# Substitutions in a nanobody against a probable molybdenum cofactor guanylyltransferase

The target was a probable molybdenum cofactor guanylyltransferase from an Anaerolineae bacterium.

Target sequence: MPDVSCAVLAGGASSRFGRDKALVQLGGQTLIQRVVERLGKVSDDVLIVGNRLERFAGMEVRLVEDMVQGAGALGGVYTAVQACRHRRVLCVACDMPFLDLNLIRYMFLISPGYDVVMPYVRGEAEPLHAIYSKTCAAAIKAALDAGERRIISFLGQVRVRDVREDEIRILDPNLRSFFNLNVPGDLARMEAILEEQKAEA

Starting nanobody, numbered sequentially along the chain: QVKLEESGGGLVQAGRSLRLSCAASEHLSSMAFMGWFRQAPGKERESVAVIIVLGGLISYADSVKGRFTISRDNAKKTLYLQMNSLKPEDTAVYYCAAVLKSNPKRASWGQGTQVTVSS

A model of the two together, with the target as the first chain:
């Protein structure tokens, strides 16, 4: 694989869950600690992009403040693309603790020739588990200037490699990469997955 | 690191075929992924065809679907790219790449083989 960057997006509001999702504990570590540690196994350039970065001061990872305030996930992706060291950056949500490393490696391997590598799961794009090239910067900036906040808004302007669900399931049959924290019961399900992994080790 | 050596490039007329070979220094079963990539002058290197070694799934770039076929010979430790109906747009240096299961952070690359398609 070429040299690659990974960014954890931690700039969003957590009001739906009632807590700061990044700092929710799972098995003695915060979710963001688990995500960063996981990404460190495939990249030498891992950064956290977001706001209120003092929350992460003890972590040994680059901390980058959002360049565009109030710009949603699209603003986070823009910041990641601008700040990452390499040509391409995988952007993931801070609450995805079960990232499949072979899926990530596969996505990077197929990325040359495309501006975006976008997984589709159950017919829906997964923009917070997707690779963005620095060549996206102008299209993202134009979308932000037009008031757009959703990542999908600029995809029509760039070359996108869709990663089909059948490609994903060969590497991640249970789609655990895309499991994130949305409702209270999700944490209990994450703990069950963690216990299953310990028993199989 | 695995050593990869491409061969089979050359000058061909549009509409004709070539077969590229990539000899590996290790068994192909030690790879997580293998593939063919190409780089035209002044352009970024792009993926052409990739195989997920475990399960055998193959993905092709849209520009080569139906014309190119990736295959392998495990006994010869060799990956192939059969390129049919070649177009001038296929002119590039073609590279073989592999990602070892044992060293997942880096891909190994061959030196490349030139393919030139004349009209």
């Amino acid at each position: 694989m070429p040299d690659v960057s990974c960014a954890v997006l931690a700039g969003g509001a957590s009001s739906r869950f009632g807590r700061d999702k990044a700092l929710v504990q799972l098995g003695g570590q915060t979710l963001i600690q688990r995500v960063v540690e996981r990404l460190g196994k495939v990249s030498d350039d891992v950064l956290i992009v977001g706001n209120r970065l003092e929350r992460f001061a003890g972590m040994e990872v680059r901390l980058v403040e959002d360049m565009v305030q109030g710009a949603g996930a699209l603003g986070g992706v823009y910041t990641a693309v601008q700040a990452c060291r390499h040509r391409r950056v995988l952007c993931v949500a801070c609450d995805m603790p079960f990232l499949d490393l072979n899926l990530i490696r596969y996505m990077f391997l197929i990325s040359p020739g495309y501006d975006v590598v976008m997984p589709y799961v159950r017919g829906e794009a997964e923009p917070l588990h997707a690779i963005y090239s620095k060549t996206c910067a102008a299209a993202i900036k134009a979308a932000l200037d037009a008031g757009e906040r959703r990542i999908i808004s600029f995809l029509g302007q760039v070359r996108v490699r869709d990663v089909r669900e059948d490609e994903i399931r060969i590497l991640d049959p249970n789609l655990r990469s895309f499991f994130n924290l949305n409702v209270p019961g999700d944490l209990a399900r994450m703990e069950a997955i963690l216990e299953e992994q310990k028993a199989e080790a | 690191q695995v050593k990869l050596e491409e061969s089979g490039g050359g000058l061909v007329q549009a509409g004709r075929s070539l077969r590229l070979s990539c000899a590996a220094s290790e068994h192909l079963s030690s790879m997580a992924f293998m593939g063919w990539f190409r780089q035209a002058p002044g352009k970024e290197r792009e993926s052409v065809a990739v195989i997920i070694v475990l399960g055998g799934l193959i993905s092709y770039a849209d520009s080569v679907k139906g014309r190119f076929t990736i295959s392998r010979d495990n006994a010869k430790k060799t990956l192939y790219l059969q390129m049919n109906s070649l177009k001038p747009e296929d002119t590039a240096v073609y590279y073989c790449a592999a990602v070892l299961k044992s060293n997942p952070k880096r891909a190994s690359w061959g030196q490349g083989t030139q393919v030139t398609v004349s009209s």

All structures and outcomes below are computed predictions, and none was measured at the bench.

## F33V/R106K

Per the model, F33V/R106K probably lowered affinity for the target. In the starting design, F33 of CDR1 lay against target helix residues N102, R105, Y106 and L109, whereas R106 of CDR3 only grazed the target's M1. The mutant could not be placed reliably. Trading a broad ring for a short, branched valine looked the likelier cause, though the pair did not separate the effects. The starting sequence remained the working design.

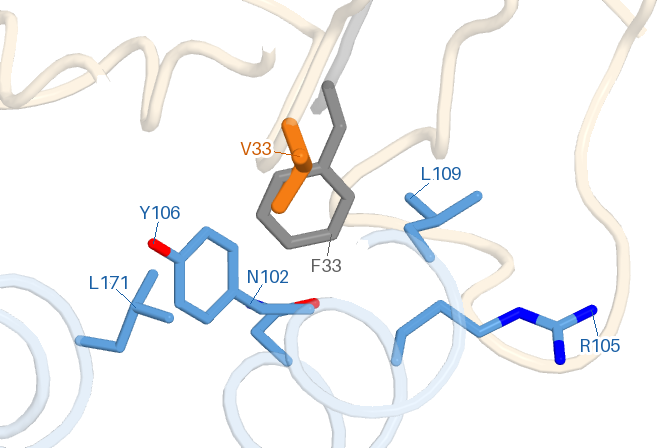
F33V beside target N102, R105, Y106 and L109, with the old side chain in gray, the new one in orange and target residues in blue. These views use one predicted model apiece and draw its polar contacts as dashes; the text goes by what most predictions agree on, which may be fewer bonds.

## F33L/S59W

With F33L/S59W, the predicted association with the target seemed to deteriorate sharply. Leucine kept position 33 hydrophobic but lacked the flat aromatic face. In CDR2, tryptophan replaced a small serine that had hydrogen-bonded to target R161. No dependable pose emerged, so lost packing and crowding were both possible explanations. Neither substitution was kept.

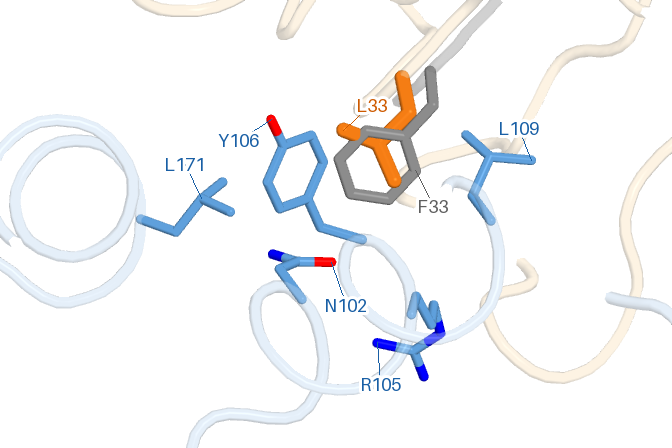
F33L with target N102, R105, Y106 and L109.

## A32P/V99T

The modelled interface after A32P/V99T was plausibly much more stable, and this mutant became the working design. In CDR3, V99 had only brushed target L109, while the similarly sized threonine hydrogen-bonded to the backbone of target M1. Position 32 made no lasting contact as either residue, although proline may have stiffened CDR1. Either substitution could have driven the gain.

The surrounding contacts shifted too. Binder S47 gained a hydrogen bond to the target's L109 backbone, and binder L57 and S59 settled against target Y106. Meanwhile, F33 left Y106, L57 left target E167, and binder P104 lost its backbone hydrogen bond to target R105.

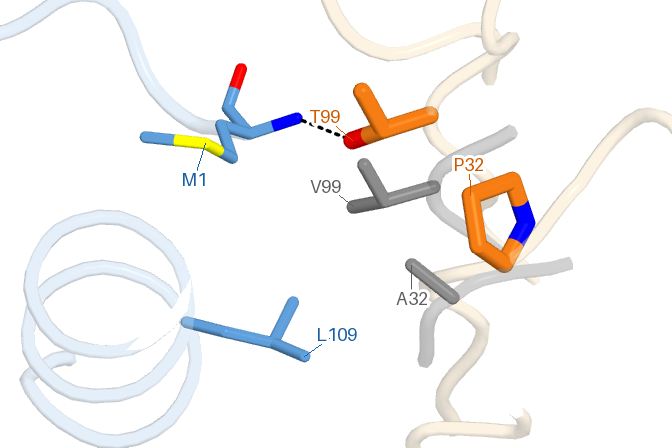
V99T and A32P, shown with target M1 and L109.

## G55L/S59R

G55L/S59R yielded a binder predicted to grip the target far less firmly than the working design, and it was discarded. G55 of CDR2 had scarcely reached target I170, but S59 had packed against target Y106 and hydrogen-bonded to both Y106 and R161. The mutant had no trustworthy pose. A long, positive arginine next to the target's R161 may have been both crowded and repelled, though losing the flexible glycine could also have mattered.

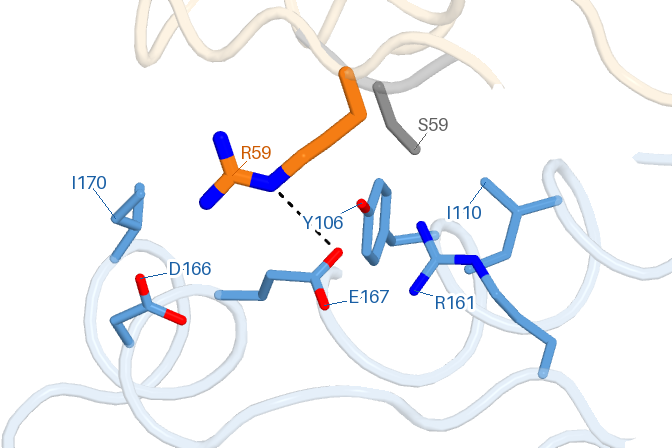
S59R among target Y106, I110, R161 and E167.

## L54P/S59I

The model suggested that L54P/S59I probably cut affinity severely, so the working design stood. L54 of CDR2 had made only glancing contact with target N102 and L171, but proline could have distorted the loop. Isoleucine removed the hydroxyl with which S59 bonded to target Y106 and R161. Again the pose was uncertain. Aromatic, charged and aliphatic replacements for S59 had now all accompanied large losses, hinting at a need for a small polar residue.

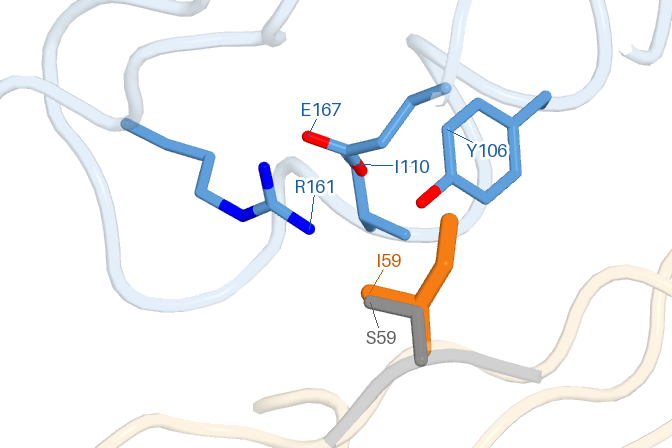
S59I, laid onto the earlier design's pose, near target Y106, I110, R161 and E167.

## L57D/T99V

With L57D/T99V, association in the model seemed to weaken greatly, and the mutant was dropped. L57 of CDR2 had rested on target Y106, I170 and L171, a largely nonpolar patch where burying a carboxylate would be costly. Restoring valine at 99 also removed the hydroxyl that bonded to the target's M1 backbone. Without a credible pose, the loss could not be divided between the two.

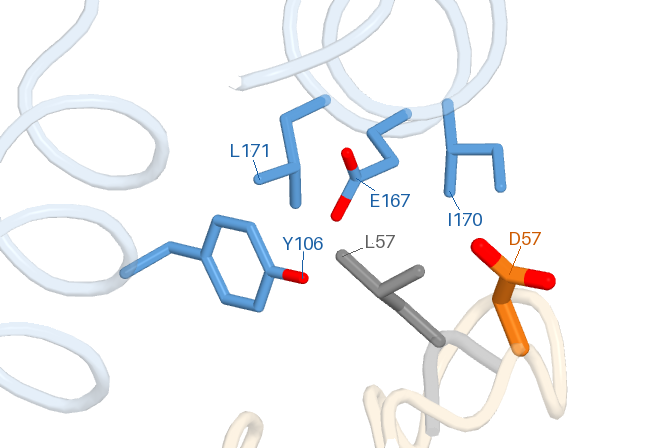
L57D facing target Y106, E167, I170 and L171.

## T99L/N103D

After T99L/N103D, the predicted interface was plausibly more stable, and both substitutions entered the working design. Leucine gave up the hydrogen bond to the target's M1 backbone and instead packed against M1 and target R105. That bond was evidently dispensable, perhaps because a longer nonpolar side chain could reach the methionine and the arginine's aliphatic stem. Position 103 in CDR3 had no persistent contact before or after, so the contacts could not show what aspartate contributed.

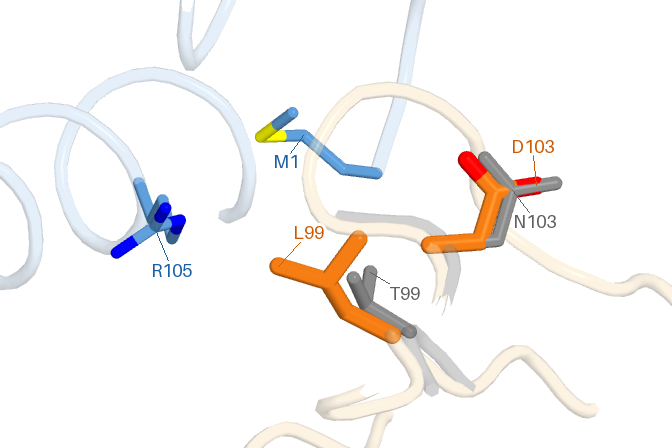
T99L and N103D, shown with target M1 and R105.

## F33A/L99V

F33A/L99V gave a binder expected to hold the target much less firmly, and it was not retained. F33 had packed on target N102 and R105, whereas alanine met only target Y106. V99 touched target R105 and L109 but no longer reached M1. Binder I52 picked up target E167, I170 and L171, yet binder S47 lost its contacts with target L109 and I110, and binder V50 left Y106. Shrinking two hydrophobic side chains together probably left the helix poorly covered.

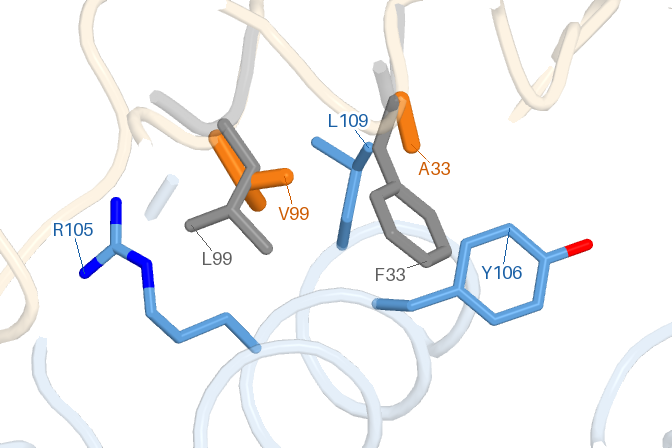
F33A and L99V with target R105, Y106 and L109, the old binder laid onto the new pose.

## G55K/A107P

According to the model, G55K/A107P probably made little difference to affinity. Where glycine had just skimmed target I170, lysine packed on target L171, as binder I52 now did too. In CDR3, A107 had packed against target M1, which proline hardly reached. These changes may have offset each other, or both sites may have mattered little. Position 55 could evidently take a long side chain, which made S59R the stronger suspect in G55L/S59R. The working design was unchanged.

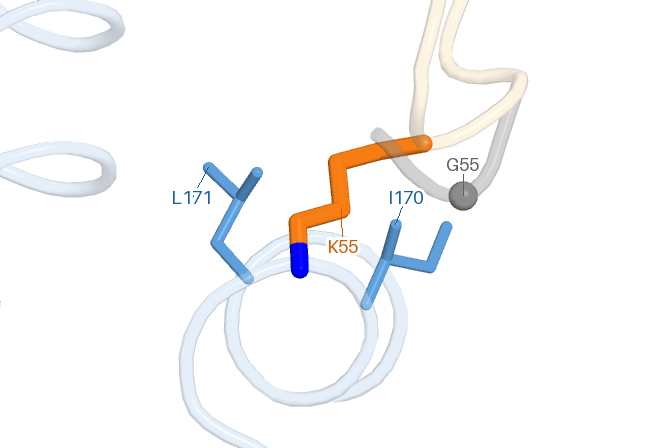
G55K next to target I170 and L171.

## G55F/K105F

With G55F/K105F, the computed association seemed to hold at about the same level. F55 spread across target N102, I170 and L171, and binder I52 again reached L171. In CDR3, K105 had packed on target K41 and V42 and hydrogen-bonded to the backbone of target G40. Phenylalanine lost that bond but packed on G40, K41 and V42. The added hydrophobic contact brought no net benefit, possibly because it only repaid the lost bond, and neither substitution was carried forward.

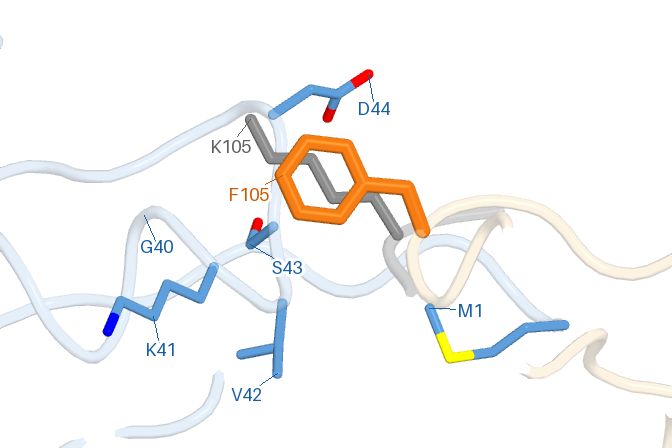
K105F alongside target G40, K41, V42 and S43.

## I52E/R106K

The interface following I52E/R106K was plausibly more stable in the prediction, and the mutant became the working design. I52 of CDR2 had packed on target Y106, whereas glutamate lay against target L171, with no salt bridge to account for the gain. At binder position 106, arginine had made no consistent contact, and lysine only grazed target M1 and P2.

The benefit may have been indirect. Binder F33 gained packing on target Y106 and L171, and binder L57 regained target E167, although binder A107 left M1. Finding R106K in an improved mutant also pointed toward F33V as the cause of the loss in F33V/R106K.

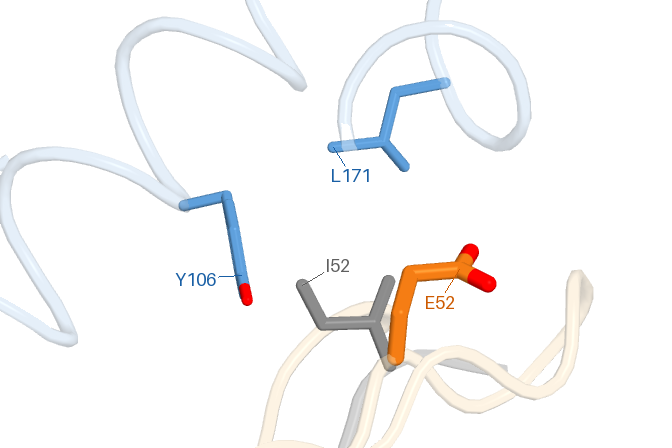
I52E with target Y106 and L171.

## L100F/K105M

L100F/K105M produced a binder predicted to grip less firmly than the working design, and it was set aside. In CDR3, the backbone of L100 had hydrogen-bonded to target R105, but F100 made no stable contact. M105 preserved the lysine's packing on target K41, V42 and S43 without its bond to the G40 backbone. Binder P104 also lost its main-chain hydrogen bond with target M1, and binder A107 moved from target P2 to M1. Since the G40 bond had been lost without net cost in G55F/K105F, a wider disturbance of CDR3 seemed the better explanation.

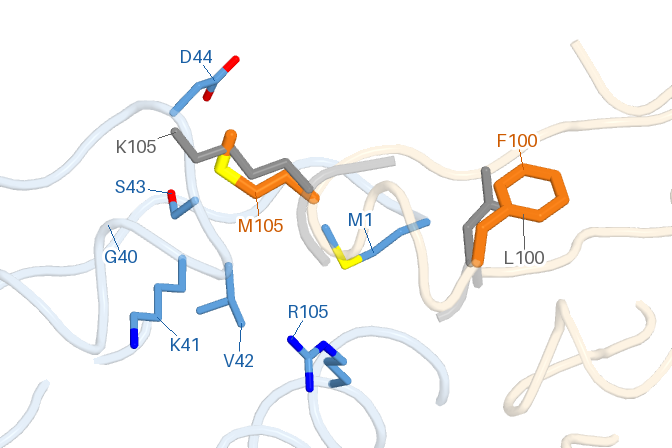
K105M and L100F, shown with target M1, G40, K41, V42, S43 and R105.

## F33K/V50L

Per the model, F33K/V50L probably reduced affinity drastically, and it was rejected. F33 had covered target N102, Y106, L109 and L171, while V50 of CDR2 sat against target Y106, L109 and I110. The mutant had no convincing pose. Lysine would have brought a positive charge onto a mostly nonpolar surface near target R105, and leucine may have been too large for the space valine filled.

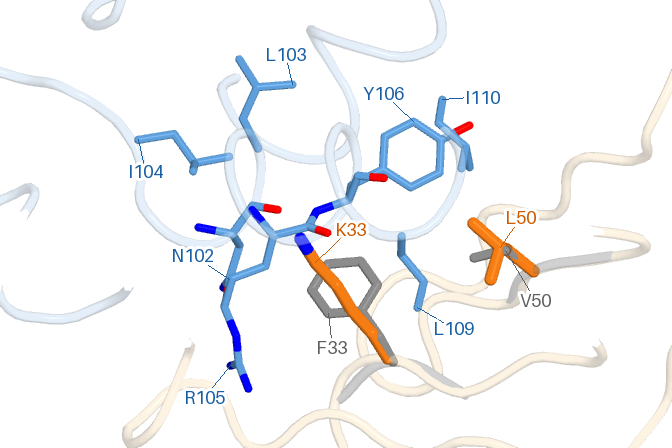
F33K and V50L, laid onto the earlier design's pose, with target N102, R105, Y106, L109 and I110.

## P104E/K105W

With P104E/K105W, the modelled association seemed to deteriorate markedly, so the working design stayed. P104 had packed on target V42 and shared a main-chain hydrogen bond with target M1, whereas glutamate merely brushed target R105. W105 abandoned the lysine's site along target G40 to S43, packing instead on N102 and R105 and bonding to R105 through its own backbone.

The whole binder shifted. Its E44, E52 and L57 gained contacts with target P112, I170 and D166, respectively, but binder F33 lost target N102 and L109, and binder S47 lost its bond to L109. Removing the proline's constraint, adding a bulky indole, or both may have unseated CDR3.

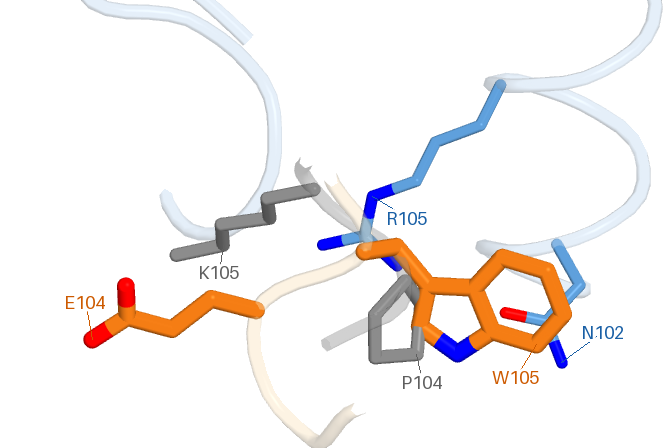
K105W and P104E with target N102 and R105, the old binder laid onto the new pose.

## F33Y/V50I

The computed interface after F33Y/V50I was plausibly far less stable, and neither substitution was kept. Tyrosine retained the ring's packing on target Y106, L109 and L171 but lost N102. Isoleucine stayed on target Y106 and I110 but lost L109, and binder S47 no longer bonded to the L109 backbone. These modest changes did not fully explain so large a drop, though a tight fit might leave no room for an extra hydroxyl or methyl group.

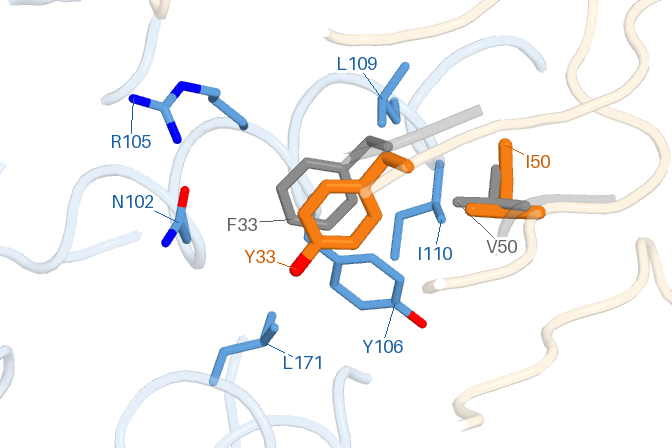
F33Y and V50I against target N102, R105, Y106, L109, I110 and L171.

## The final design and what the target wanted

The best design carried A32P/I52E/V99L/N103D/R106K. It was predicted to bind far better than the starting nanobody, with a confidently modelled interface.

Final sequence: QVKLEESGGGLVQAGRSLRLSCAASEHLSSMPFMGWFRQAPGKERESVAVIEVLGGLISYADSVKGRFTISRDNAKKTLYLQMNSLKPEDTAVYYCAALLKSDPKKASWGQGTQVTVSS

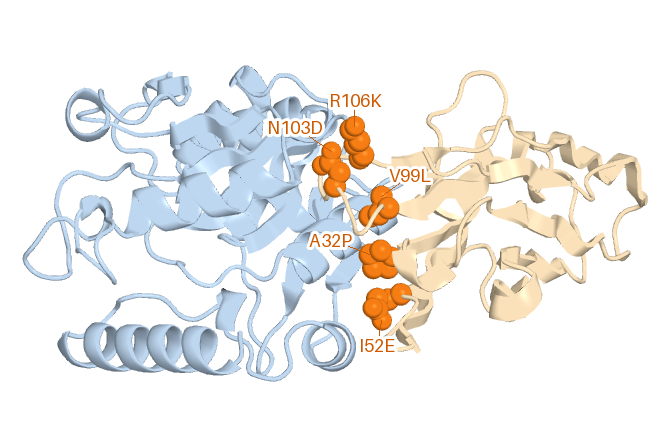
The final complex, with the target in pale blue, the binder in pale orange and the side chains that differ from the start as orange spheres.

The predictions favored close, mostly hydrophobic coverage of the target's helical surface at Y106, L109, I110, I170 and L171. On the binder, that meant phenylalanine at 33, a compact valine at 50, leucine at 57 and a small, hydrogen-bonding serine at 59. The framework extended this surface, with F37 on target L109, S47 bonded to the target backbone at L109 and P112, and E44 forming salt bridges to target R87 and R88. These framework residues were never varied.

In CDR3, the predictions favored leucine at 99 against target M1, R105 and L109, with L100 and P104 preserving backbone hydrogen bonds to R105 and M1. Binder K105 lay along target G40 to S43, where phenylalanine also seemed acceptable. Binder position 55 tolerated large side chains without evident benefit, and 52 accepted glutamate.

The changes to avoid were replacing F33, enlarging V50 or S59, putting a charge at 57 and disturbing CDR3 at 100 or 104. Because every mutant carried two substitutions, each of these single-position preferences remained an inference.